Biochemist: A leucine sits in a loop of this TIGR02646 family protein from Gammaproteobacteria, at a site rich in acidic side chains. A helical minibinder of 67 residues is modelled against it.

The target sequence is: MMRVRFPADLPEEIQVWKARAHEITLEIVAAPDLEAKYALIELYKNHWRAPVLIQWLSDLSHEKCWYTETKFGGDYQEVEHFRPKKGTKCIDGTDLAGHPGYYWLAFDLENYRLCKRRPNAKKGTFFPILNEPLRCGCEVDDWHDELPLFLDPMDEEDYLLLSFDDNGKPVPQEGAEDQDRERVLFTIDKYYLDERILNIRRAQVWASCREIFNSYQNAMKEAKLGNGGVAKRAEAKRDLRLLRQMISRQAEFSSVAKAALIKTGDPMAARIAAS

The starting binder is: MTEGERKELRRQMKTEYGAIVLDLVRENRANQRENGGSHRYEAEKARIFADYQAALSALAAIFRPLL

Co-folded model of the target and the binder:
Amino acid sequence: MMRVRFPADLPEEIQVWKARAHEITLEIVAAPDLEAKYALIELYKNHWRAPVLIQWLSDLSHEKCWYTETKFGGDYQEVEHFRPKKGTKCIDGTDLAGHPGYYWLAFDLENYRLCKRRPNAKKGTFFPILNEPLRCGCEVDDWHDELPLFLDPMDEEDYLLLSFDDNGKPVPQEGAEDQDRERVLFTIDKYYLDERILNIRRAQVWASCREIFNSYQNAMKEAKLGNGGVAKRAEAKRDLRLLRQMISRQAEFSSVAKAALIKTGDPMAARIAAS
Amino acid sequence: MTEGERKELRRQMKTEYGAIVLDLVRENRANQRENGGSHRYEAEKARIFADYQAALSALAAIFRPLL
């Protein structure tokens, strides 16, 4: 899973987009009833489909889905409403009776996550929180008081809770508290992160990363013993460059490559993963 | 309330609410294993969720005045 943070200075095109989004939000809030609010959300839905917005969110992740870490390529790029705009499902999948959805956040940039269609569709309107009695019901409530069950790519630490094994399967990070392990398991299930083809692709990245690290480690060992000196140092440099590319934000499944390095238990691999 | 006090309150809420949600998840998993596919599953789930909602309400009475 990616960690995504908005820059302090938004591009001018995004500032224009946000100013229009604010006007739309004021119109929705002022609407006389819930039916009218939903009609305005439907009327303006193309605003969160604007090419300038989609391209900017995509640039923040180097064209990767924020949850799966796969490049979109030709795949459809969707804005997920992290907090659902028209209705909310609880932890067991039942509708939260009387909850209007987060209609005041339908055009809030901070409520947007860039997602592939299938994970977004499976997540649907699920948005359980730990503190359900404190759930926001309207625009005057502060959503920052909510404690989401889902892992959030925009949270400073949540991305660290998701790890992988040598079969490319997503798993809770080792040493995570039991509460956070349940958050990880719920996120894996609802965003469809434990999917056969994704697991195969992650396993290939894991295996490749481990193979390159073993090559690097052997080249460093041989160079220190004086065996093939200059040539072995050149091999180690190439291997280190490849490892740094695999763990970079630009690479698909970079968190899998980092997990593969960290889970060697080797201090050198951990230093490379932290770089 | 200071920023530090807000962070500590948020941490306390995560701990207390998190424990209740963890109990819910564990109890309903046990219910699924024991009663899955039977008429008792839905009845037991309803009891588990009623206890969960009561625990959340009691906890919210403590935290809501602090916010």

What kind of evidence do we have on its variants?

Structural biologist: Every structure and outcome here is a model's prediction, with no experiment behind it.

Biochemist: Take Tyr17→Leu, in the binder's first helix. The tyrosine rests against that leucine, target Leu130, and its neighbour Asn131.

Structural biologist: Predicted affinity falls far below that of the start, and the binder has no reliable placement. A shorter, branched side chain probably cannot cover the surface that an aromatic ring does.

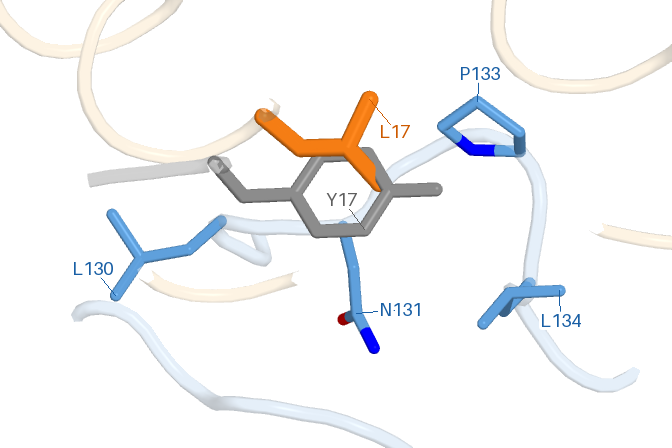
Tyr17→Leu near target Leu130, Asn131, Pro133 and Leu134, with the old side chain gray, the new one orange and target residues blue. Each close-up shows one of several predicted models, with close polar atoms joined by dashes; only those that persist from model to model count as bonds in the text.

Biochemist: One helical turn along, binder Val21 also touches target Leu130. What about Val21→Met?

Structural biologist: That design badly underperforms the start in silico, and its binding position becomes uncertain. Both residues are hydrophobic, so methionine may simply be too long for the space.

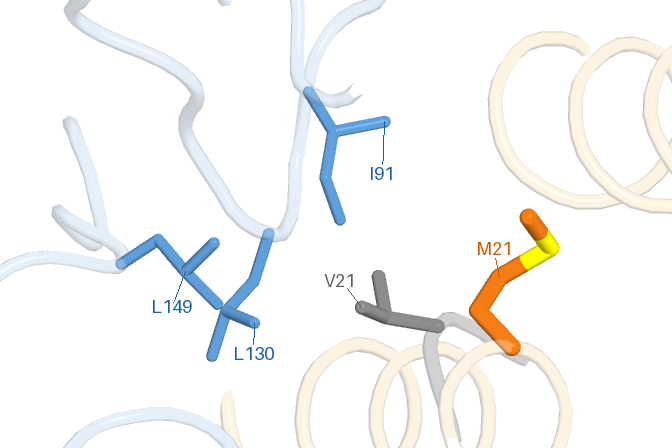
Val21→Met laid onto the earlier pose, with target Ile91, Leu130 and Leu149.

Biochemist: In the binder's second helix, Lys45 lies against target Asp92 and forms a salt bridge with it. How does Lys45→Arg fare?

Structural biologist: Predicted affinity rises, making this design the current lead. Arginine keeps the bridge, while binder Lys7 gains one to target Glu156 and binder Phe49 loses its packing against target Ile91 and Asp92. The broad guanidinium group may suit the carboxylate, but these mixed changes leave the cause open.

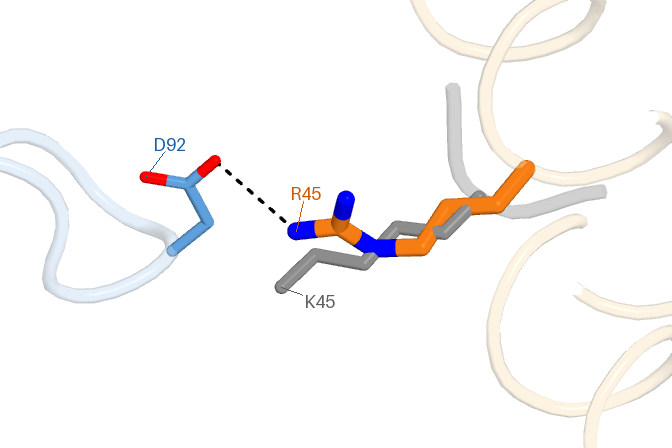
Lys45→Arg beside target Asp92.

Biochemist: With Arg45 carried forward, consider Ala60→Val. The alanine meets target Pro133.

Structural biologist: Predicted affinity falls steeply, and no trustworthy pose emerges. The second helix seems to lie too close to the proline to accept extra methyl groups. Valine also favors helices less than alanine does.

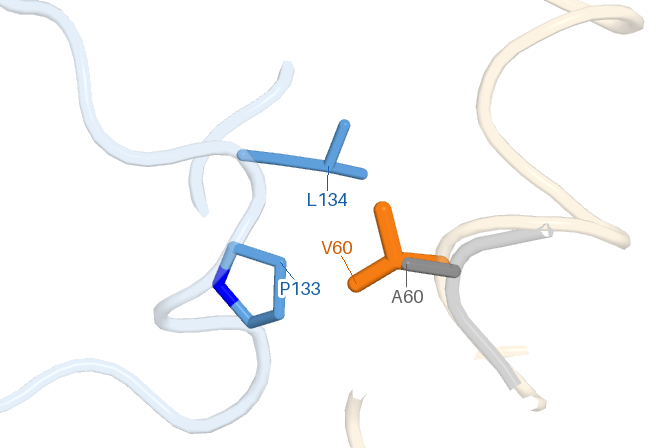
Ala60→Val overlaid on the earlier pose, with target Pro133 and Leu134.

Biochemist: Binder Leu56 touches the same proline. What does Leu56→Glu do?

Structural biologist: In silico it underperforms the current lead by a wide margin, with no dependable docking. The likely trouble is that a nonpolar contact gives way to a negative charge, close to the target's own Glu132.

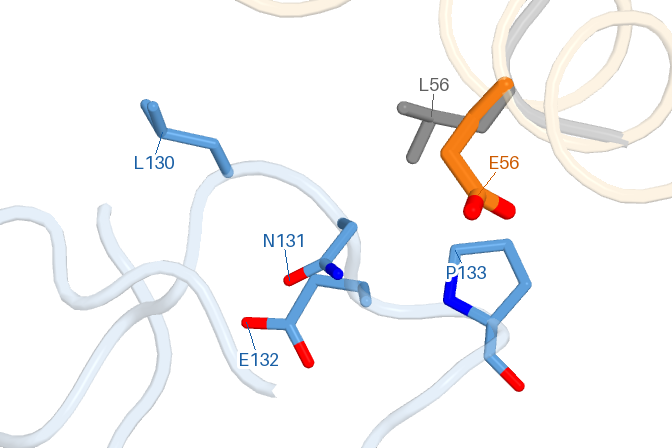
Leu56→Glu laid onto the earlier pose, with target Leu130, Asn131, Glu132 and Pro133.

Biochemist: And Val25→Lys, in the first helix? The valine only grazes target Ile91 and Glu182.

Structural biologist: There is a large fall in predicted affinity, and the binder cannot be placed with confidence. Lysine could in principle pair with the glutamate, but its long, charged side chain may fit poorly beside the isoleucine.

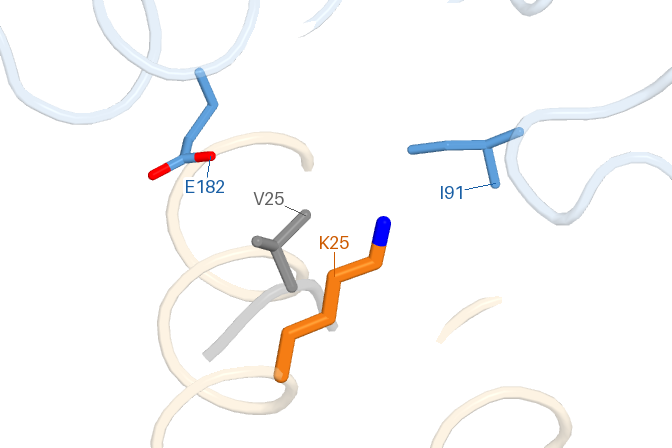
Val25→Lys superimposed on the earlier pose, with target Ile91 and Glu182.

Biochemist: Late in the second helix, binder Arg64 hydrogen-bonds to the backbone of target Pro133 and leans on Leu134. What follows from Arg64→Asp?

Structural biologist: The design severely underperforms in silico. Asp64 just brushes the proline, and the binder shifts. Its Arg6 and Arg10 pick up target Asp145, but its Tyr17 leaves target Leu130, and links to target Glu146 and Glu156 disappear. Aspartate's short, charged side chain cannot donate that hydrogen bond, which plausibly removes an anchor.

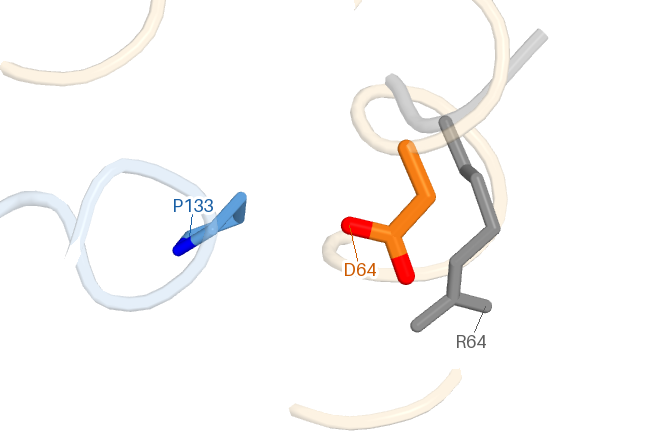
Arg64→Asp near target Pro133, with the old binder laid onto the new pose.

Biochemist: How about Met13→Arg? This first-helix methionine sits against target Leu147.

Structural biologist: Predicted affinity falls sharply, leaving no convincing arrangement of the complex. Despite the acids nearby, this spot appears to prefer a nonpolar partner. The current lead still carries only the Arg45 replacement.

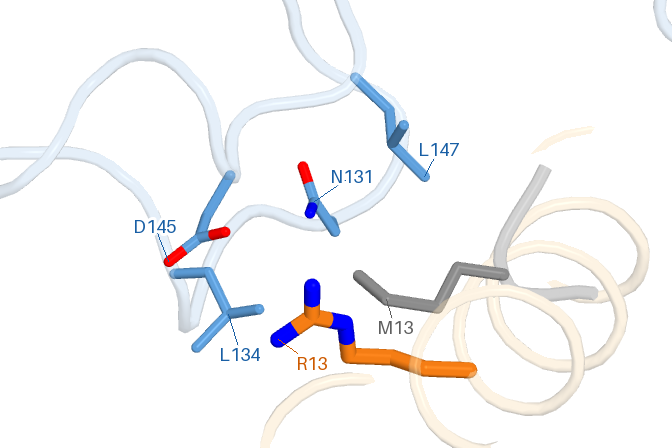
Met13→Arg with target Asn131, Leu134, Asp145 and Leu147.

Biochemist: One design pairs Thr15→Ala with Leu24→Tyr, both in the first helix. The threonine scarcely reaches target Gln179, and the leucine only skims target Ile91.

Structural biologist: Together they outperform the current lead in silico, and both are kept. The backbone of Ala15 hydrogen-bonds to target Gln179, and Tyr24 settles against Ile91. Binder Tyr17 also gains target Leu134, although the salt bridges from binder Lys7 and Arg45 vanish. Alanine may steady the helix while the ring adds contact surface, but this design cannot separate their effects.

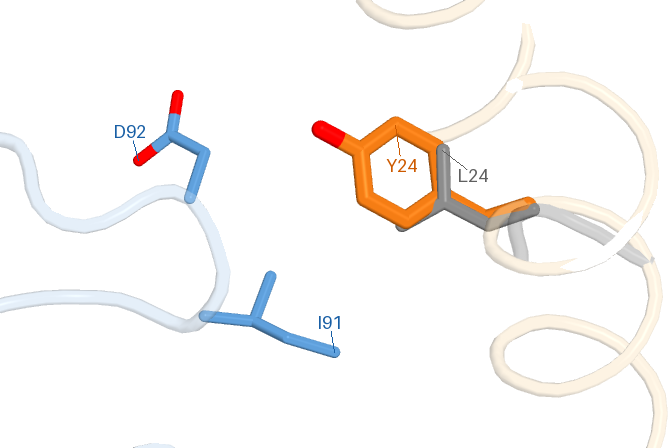
Leu24→Tyr beside target Ile91 and Asp92.

Biochemist: Binder Arg26, on the same helix, makes a salt bridge with target Asp178. What happens with Arg26→Lys?

Structural biologist: Predicted affinity is essentially unchanged, so the current lead keeps arginine. Lysine makes only glancing contact with the aspartate, while binder Leu67 gains a contact with target Asp145. Either the bridge contributes little or the new contact offsets its loss.

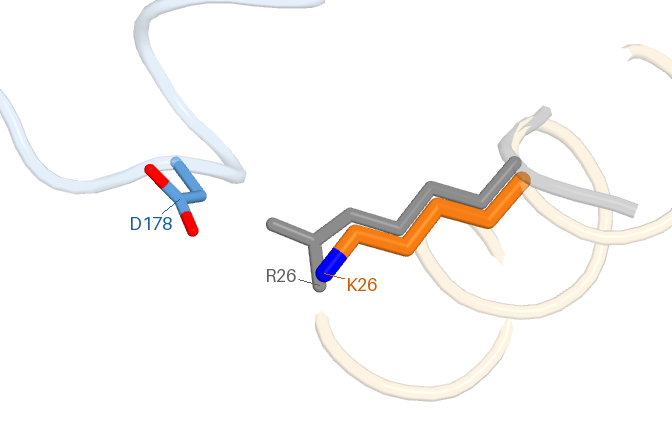
Arg26→Lys beside target Asp178.

Biochemist: Binder Tyr17 now touches target Leu130, Asn131 and Leu134. What of Tyr17→Phe?

Structural biologist: Predicted affinity rises, and this becomes the current lead. Phenylalanine keeps the same partners. Binder Ala60 gains target Leu134, while binder Leu67 moves from that leucine to Asp145. Considering the earlier leucine replacement at this position, the ring seems to be what matters, and the hydroxyl may be costly to bury among nonpolar groups.

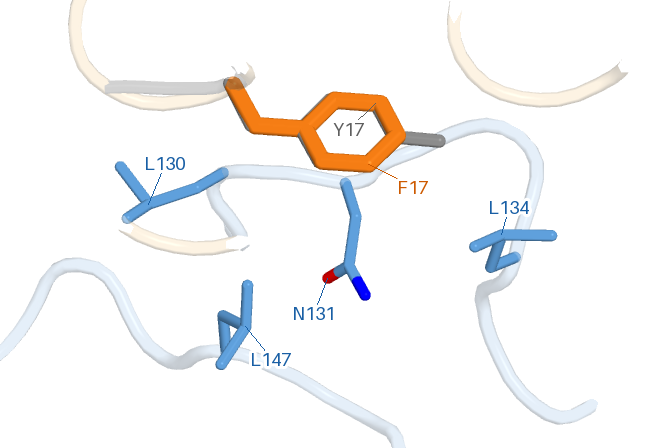
Tyr17→Phe with target Leu130, Asn131, Leu134 and Leu147.

Biochemist: Consider Ala15→Tyr together with Gly18→Lys, in the first helix. The alanine has its backbone bond to target Gln179, and the glycine lightly touches target Leu130 and Gln179.

Structural biologist: The pair underperforms in silico and is not kept. Tyr15 finds no lasting partner, whereas Lys18 lies against both of those target residues and forms a salt bridge with Asp180. Binder Arg10 trades its hold on target Glu146 and Leu147 for packing against His144 and bridges to Asp142 and Asp145. The lost contacts may outweigh the new bridges, though neither replacement can be blamed alone.

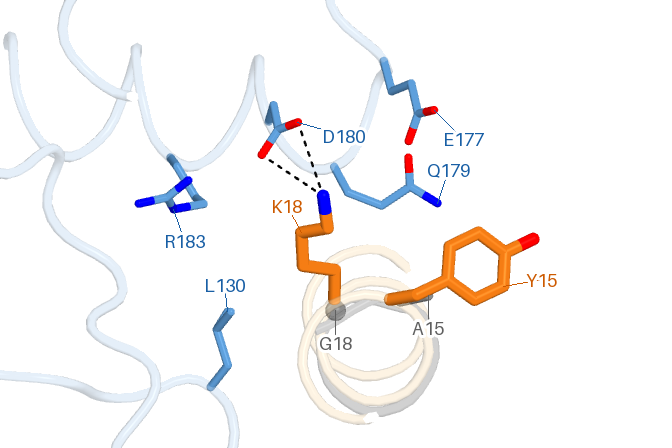
Gly18→Lys and Ala15→Tyr with target Leu130, Glu177, Gln179, Asp180 and Arg183.

Biochemist: What does Tyr24→Ser do, where the ring rests on target Ile91?

Structural biologist: Predicted affinity falls, so tyrosine stays. Serine makes no consistent contact, binder Tyr52 loses target Ile91, and binder Leu56 loses target Glu132. This suggests that a large side chain here supports neighbouring contacts as well as its own.

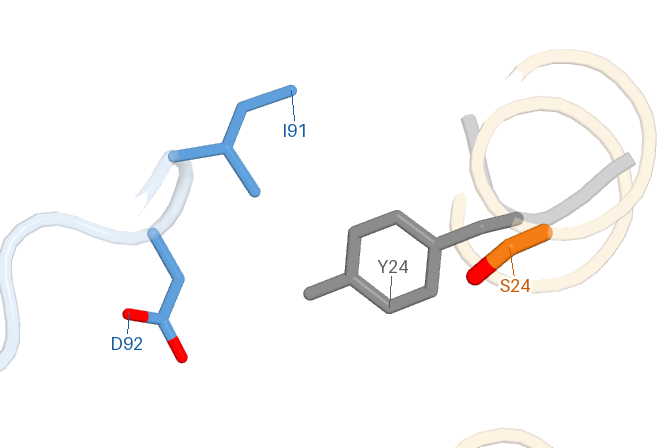
Tyr24→Ser beside target Ile91 and Asp92.

Biochemist: And Val25→Ile with Phe49→Asn, one on each helix? The valine now lies against target Glu182, while the phenylalanine hardly meets target Asp92.

Structural biologist: The design comes out about level in silico, and the current lead stands. Ile25 keeps the glutamate contact, and Asn49 has no stable partner. Binder Arg45 regains its bridge to target Asp92, but binder Tyr52 and Leu56 lose target Ile91 and Glu132, respectively. Both replacements may be tolerated, or their effects may cancel.

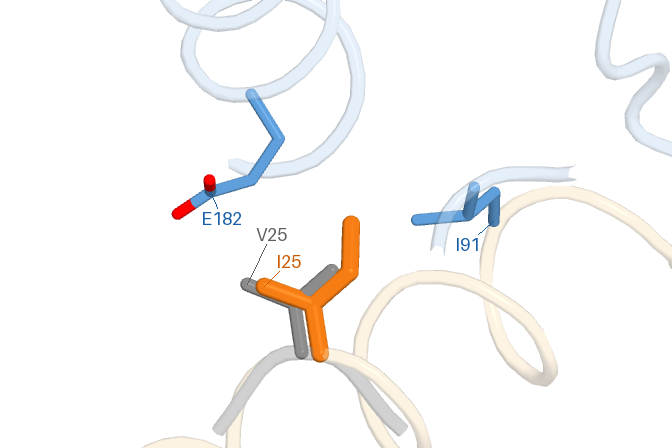
Val25→Ile with target Ile91 and Glu182.

Biochemist: Which design ranks highest overall?

Structural biologist: The one carrying Thr15→Ala, Tyr17→Phe, Leu24→Tyr and Lys45→Arg. It far outperforms the start in silico, and its interface is predicted with confidence.

Its sequence is: MTEGERKELRRQMKAEFGAIVLDYVRENRANQRENGGSHRYEAERARIFADYQAALSALAAIFRPLL

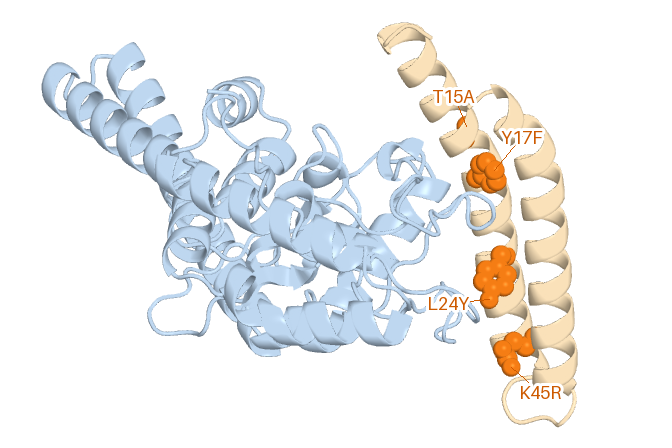
The whole final complex, with the target pale blue, the binder pale orange and side chains that differ from the start as orange spheres.

Biochemist: So what does this target want from a binder?

Structural biologist: The predictions favor closely fitted, largely nonpolar contact with the target's loops. That means an aromatic ring at binder position 17, preferably phenylalanine, and a compact valine at 21, both against target Leu130, plus tyrosine at 24 against target Ile91. Around target Pro133, they favor leucine at 56, a small alanine at 60 and arginine at 64 to reach the backbone.

Polar contacts complete the modelled interface. Binder Arg10 bonds to the backbone of target His144 and Glu146, and the backbone of binder Ala15 bonds to target Gln179. Binder Lys14, Arg26 and Arg29 pair with target Asp180, Asp178 and Glu182, respectively. Lysine serves about as well at 26, while arginine is preferred at 45, although its bridge comes and goes.

The predictions argue against extra bulk at 21 or 60, losing the rings at 17 or 24, and acids at 56 or 64. Even on this acidic surface, they disfavor trading the nonpolar side chains at 13 or 25 for positive charges.